Q: The target is the Type VII secretion system protein EssD-like domain-containing protein from Bacillales.

Target sequence: MPKTSVQQQYIDAMDEMGGGGSRIEGPGEVPEKTFADNPFDDTGKLIPNAKYKAGEHQYNYETDQLGRIEKFSTDELKLTARDERLPHDANTPGKVTGDHAGHLAGDRFGGSPEIDNLVSQSSNVNLSKYKKIENQWAAAIKEGKQVKVNVEVKYEGDDLRPSKFIIDYEIDGEFFSKDLLN

Starting binder: MSKKEKKIIIEELKKKLRTLFSMLRNLKSFENRSERMEKLIKKIEKEINELKKEAKELWEELKQ

In silico complex, binder last:
């Protein structure tokens, strides 16, 4: 893609801030990911560098090199066909006191109740910030609109607890992007 | 403009939007931002709004 004037100004601003010495290049080649029919290894942990599908509607997920969920996505978010909520696994990686086991795809969207769809979330993110976005999605689906979702889960270093969620979504062609600090 | 052409343009707009959102997130991650960075943030936000409007209008035309 050709760079815009804004893109060039951004590059210049980043160069100015990085001045004062050479930097070691970022990480090398991103490892290729492998599709896994079963994302769990023999110990019940997620396979690293995997792509998998999970939940009632087989949404798309990816793990990073440490087996941490780094992406959840779907081109069409759907409501669950179930009448009942599923109990879920409370033992998410990196959980600290006060955290909840937070669904990337909520139970009302048919998300899996297992750690293939669950991450450690602060109570504020789980009960308020992420939930408000999910309410918007559910309302749109009930109105017959198409909802596309792409959630990136960010981590600091080797921490198993997410530091941030980047939530990009579309509702009938309207684009949204939200950052949630965890 | 044909339905196919509109879909192509929408996909191009989505790519631009993803890049702009990424730039915006990176700029906003700095606690101490220069006046230059603050002005750039505002320009990026304006461009995002303009591209969102363009993509929405094309999407609505496809729904006819």

All structures here are computer models, and the binding outcomes are predicted from them rather than measured.

What does F to A at position 21, in the binder's first helix, do?

A: It is computed to be unfavorable. Alanine strips away a large aromatic ring, but neither this variant nor the start docks reliably, so no particular contact explains the loss.

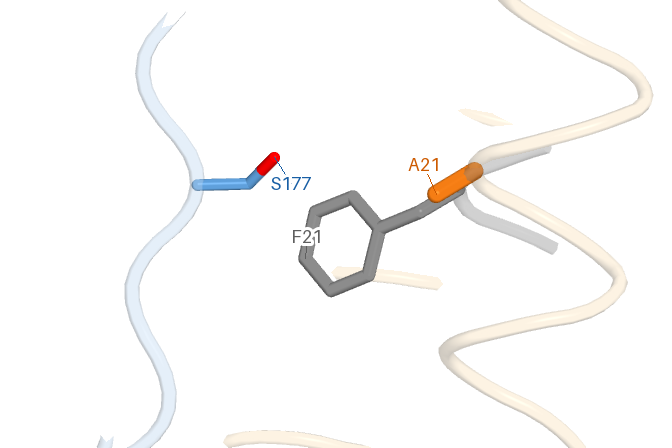
F to A at position 21 near target S177, with the old side chain gray, the new one orange and target residues blue. The close-ups each come from a single predicted structure, whose polar contacts are dashed; some don't hold up in repeat predictions, and the text doesn't count them.

Q: What about L to H at position 17 in the first helix, with R to I at 36 and M to F at 37 in the second?

A: Predicted affinity is about level, so the start remains the running best. Binder H17 rests on target F175, F37 meets target A13, M14 and M17, and I36 grazes target A13 and E16, all without a net gain.

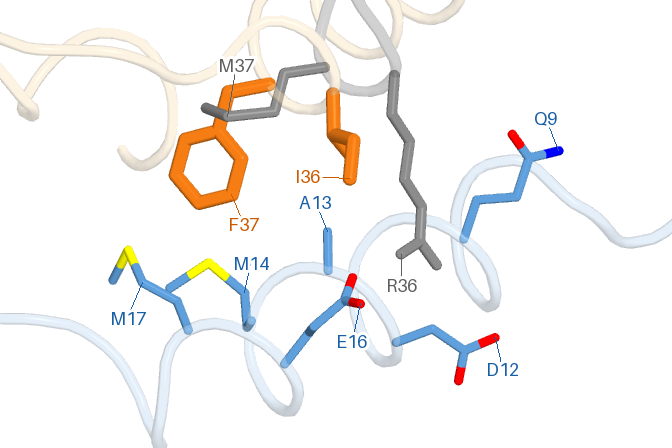
R to I at position 36 and M to F at 37, with target A13, M14, E16 and M17.

Q: And K to H at position 43 with K to N at 56, both in the second helix?

A: The pair is expected to hurt and is dropped. Two positively charged side chains go, but the binder's placement is too uncertain to say why that matters.

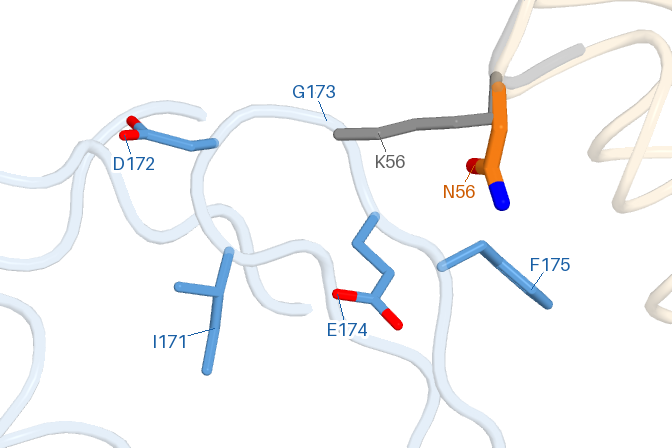
K to N at position 56, near target D172, G173 and E174.

Q: How about M to I at position 23 and L to I at 27, in the first helix?

A: They are predicted to be tolerated, but bring no gain and are not kept. Both sites stay hydrophobic, and the docking stays unresolved.

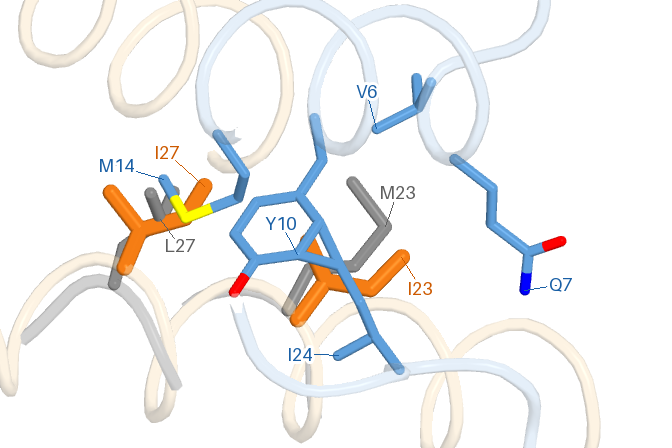
M to I at position 23 and L to I at 27, with target Q7, Y10 and M14.

Q: What follows from L to K at position 17, T to M at 19 and K to Q at 63?

A: Predicted affinity falls, and the start stands. A charge at hydrophobic position 17 might be costly, but there is no dependable complex to confirm it, and three mutations come together.

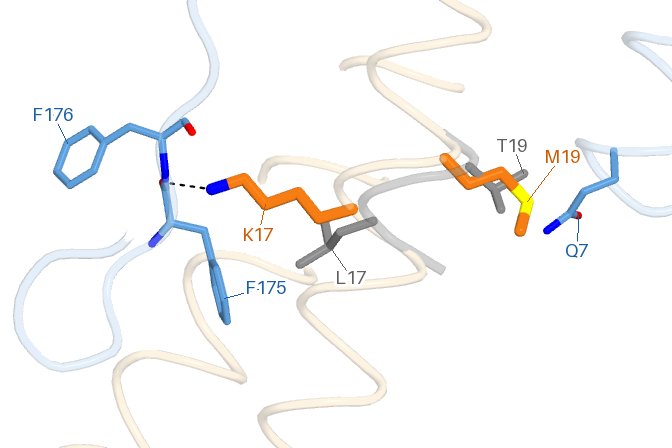
L to K at position 17 and T to M at 19, with target Q7, F175 and F176.

Q: And L to D at position 40 with K to M at 56, in the second helix?

A: This variant is less likely to bind, by the model, and is set aside. Aspartate is charged and a poorer helix former than leucine, a possible cause that the uncertain docking cannot settle.

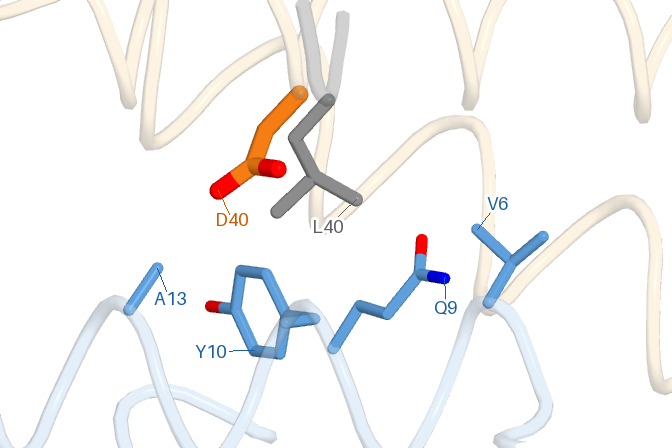
L to D at position 40, near target V6, Q9, Y10 and A13.

Q: What does K to F at position 56 do alone?

A: It is computed to be roughly neutral, and lysine stays. Trading charge for a ring still gives no clear binding mode.

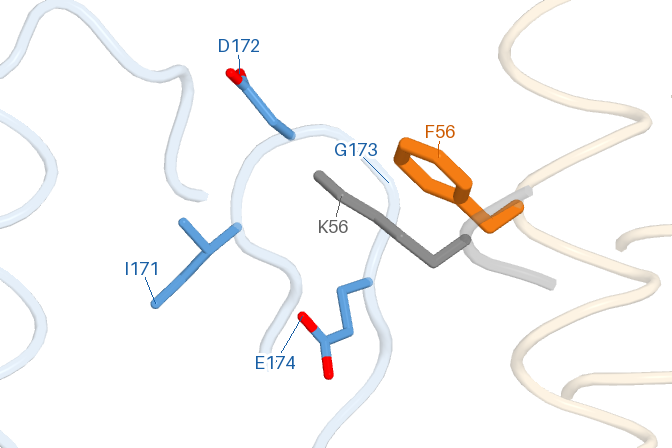
K to F at position 56, near target D172, G173 and E174.

Q: How about E to D at position 12, T to V at 19 and L to F at 40?

A: Predicted affinity hardly moves. These changes across both helices leave the binder's location in doubt, and the start is still the running best.

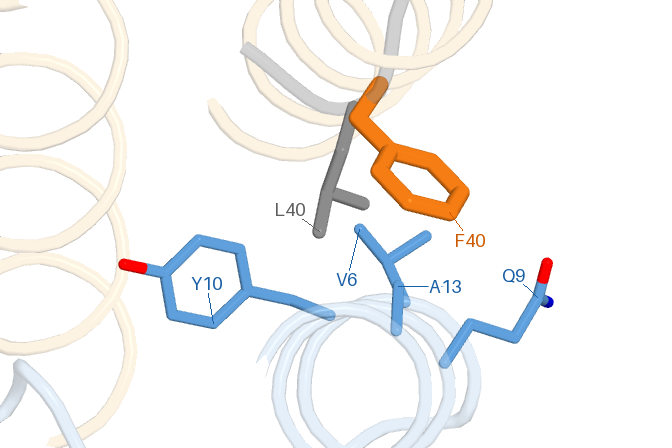
L to F at position 40, with target V6, Q9, Y10 and A13.

Q: And M to Q at position 23 with F to I at 30, in the loop between the helices?

A: The pair is predicted to be advantageous and becomes the running best. The binder now takes a defined position: its Q23 hydrogen-bonds to target Q7 and lies against Y10, while its I30 contacts target M14 and M17. An amide plausibly suits the polar partner and a branched hydrocarbon the methionines, though neither mutation can be credited alone.

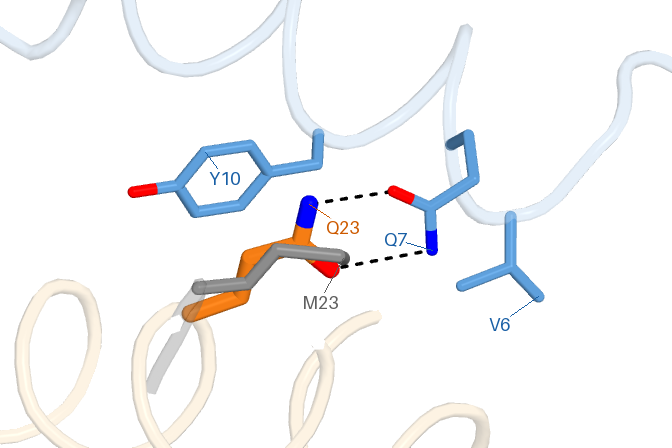
M to Q at position 23, with target V6, Q7 and Y10.

Q: On that background, what does K to Y at position 14, in the first helix, do?

A: Predicted affinity rises, and tyrosine is carried forward. The lysine forms a salt bridge with target E170. Tyrosine still touches E170, adds contact with target F175 and hydrogen-bonds to the backbone of target G173. Elsewhere, binder E11 gains a salt bridge to target K148, while binder R18 loses one to target D168. Aromatic packing seems worth more here than the charge pair.

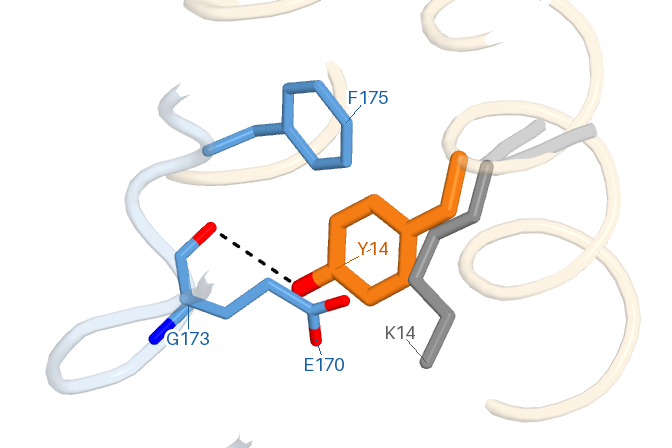
K to Y at position 14, with target E170, G173 and F175.

Q: What about M to Q at position 37 and E to Q at 47, in the second helix?

A: They are predicted to be damaging and are not kept. Binder M37 sits against target A13 and M17, and E47 brushes target V6, whereas neither glutamine holds a lasting contact. The binder shifts, its Q23 losing the hydrogen bond to target Q7 and its N26 losing both bonding and packing with target Y10. A polar amide at 37 probably suits that nonpolar patch poorly.

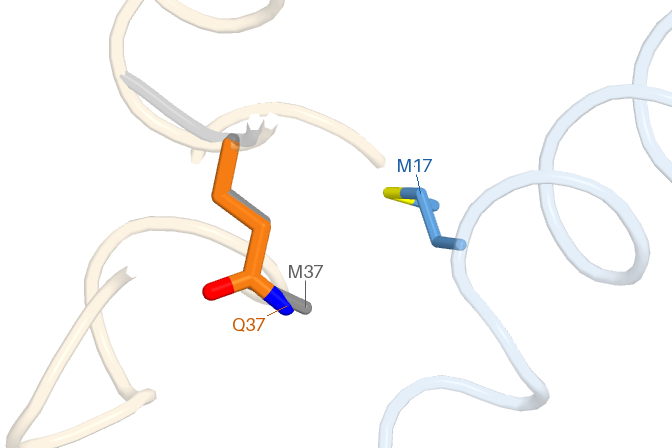
M to Q at position 37 near target M17, with the old binder overlaid on the new pose.

Q: And E to Q at position 12, I to F at 44 and A to L at 55?

A: Together they are expected to help, giving a new running best. In the second helix, I44 contacts only target V6, while F44 also reaches target Y10. Binder A55 skims target G173, while L55 settles against G173 and E174. Position 12 goes from no stable contact to grazing target M1. Binder R25 also gains packing with target I166, although E11 nears the like-charged target E170. The larger hydrophobic side chains may fill the interface better.

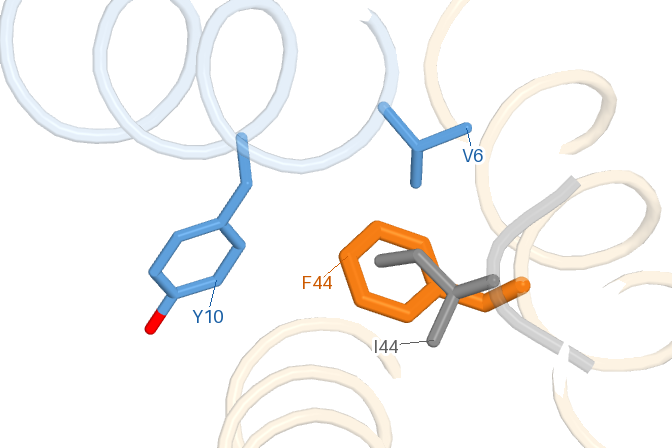
I to F at position 44, with target V6 and Y10.

Q: How about N to Y at position 26, in the first helix, with K to R at 43?

A: Predicted affinity is essentially unchanged, so neither is adopted. Tyrosine keeps the packing on target Y10 and adds M14, but gives up asparagine's hydrogen bond to Y10. Arginine packs against and hydrogen-bonds to target Q9, where lysine only brushes V6 and Q9. Gains and losses may cancel.

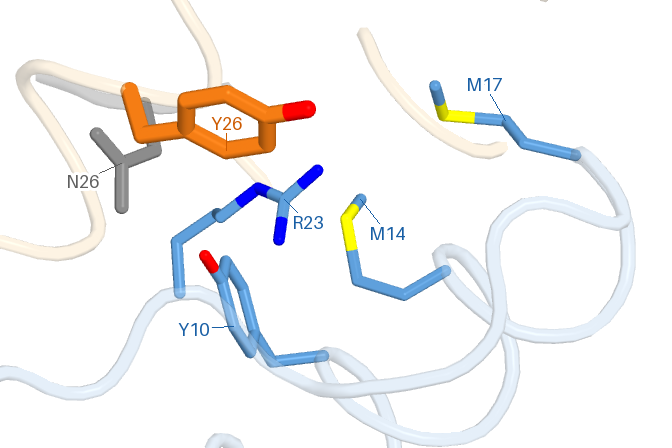
N to Y at position 26, with target Y10, M14 and M17.

Q: What of Y to N at position 14 and R to L at 18, in the first helix?

A: Predicted affinity falls sharply, and the running best stands. Beforehand, binder Y14 engages target E170, F175 and the G173 backbone, while R18 touches F175 and forms a salt bridge with E170, despite lying near positive target K148. Afterward, the binder cannot be placed reliably. Losing the ring, the salt bridge or both may remove an anchor.

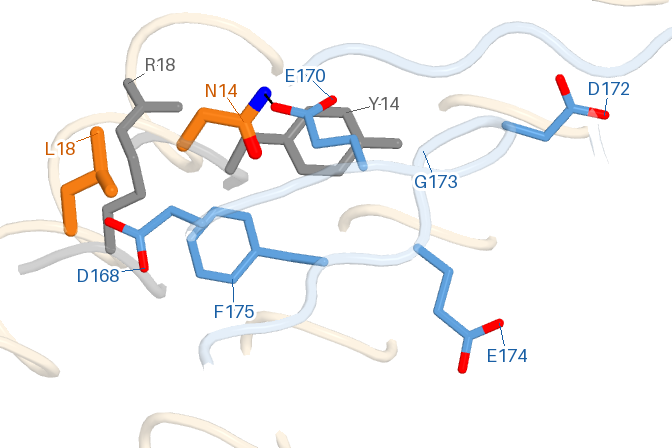
Y to N at position 14 and R to L at 18, with target E170, G173 and F175.

Q: And I to G at position 10, in the first helix, with K to A at 43?

A: This variant is more likely to bind, by the model, and becomes the running best. Local contacts do not explain it: neither residue at 10 steadily touches the target, and A43 merely grazes target V6, losing lysine's faint contact with Q9. Elsewhere, binder R18 gains packing and a hydrogen bond with target N150 but approaches positive target K71. Binder E11 no longer sits by target E170, Y14 loses its bond to target G173, and R25 leaves target I166.

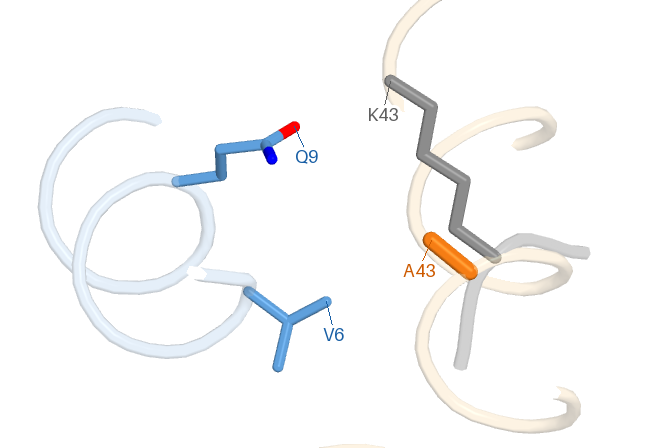
K to A at position 43, with target V6 and Q9.

Q: What about K to Y at position 16 and R to I at 18, in the first helix?

A: The pair is computed to be favorable and is kept. Binder K16 has no lasting contact, whereas Y16 lies against target Q7 and hydrogen-bonds to it. Isoleucine retains arginine's packing on target N150, D168 and F175, giving up the N150 hydrogen bond and D168 salt bridge but also the like charge near K71. Binder Q23 regains its bond to target Q7, and R25 returns to target I166. Since a hydrophobic residue is acceptable at 18 here, the earlier sharp fall may owe more to losing Y14, though no variant isolates that.

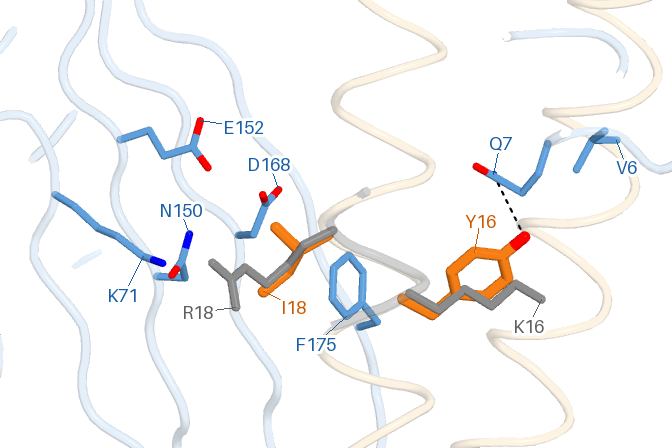
K to Y at position 16 and R to I at 18, with target Q7, K71, N150, D168 and F175.

Q: Which design is best overall?

A: That last variant, with a confidently modeled interface and far better predicted binding than the start. Its sequence is: MSKKEKKIIGEQLYKYLITLFSQLRNLKSIENRSERMEKLIKAFEKEINELKKELKELWEELKQ

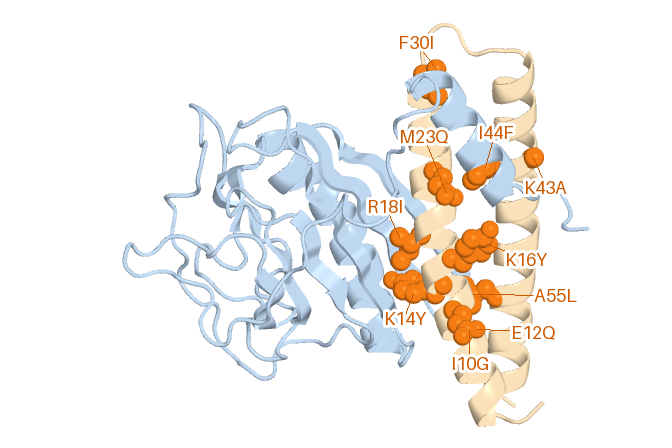
The whole final complex, target pale blue and binder pale orange, with side chains that differ from the start as orange spheres.

Q: What does this target want from a binder?

A: The predictions favor covering two surfaces. On the target's strands and adjoining loop, F175 is the hub, surrounded by binder Y14, L17, I18, F21, K52 and L55. Mostly aromatic or aliphatic side chains suit it, with the clearest evidence for tyrosine at 14. At the edges, binder R25 bonds to target S177 and D179, while K56 and W59 meet target D172 and G173.

On the target's helical surface, the predictions favor hydrophobic binder residues at 27, 30, 37, 40 and 44 against target V6, Y10 and M17. Polar partners complete the fit: binder Y16 and Q23 for target Q7, N26 for target Y10, and R36 for target E16.

They argue against alanine at binder position 21 and, less certainly because those mutations come in groups, against a small polar residue at 14 or putting lysine at 17, glutamine at 37 or aspartate at 40.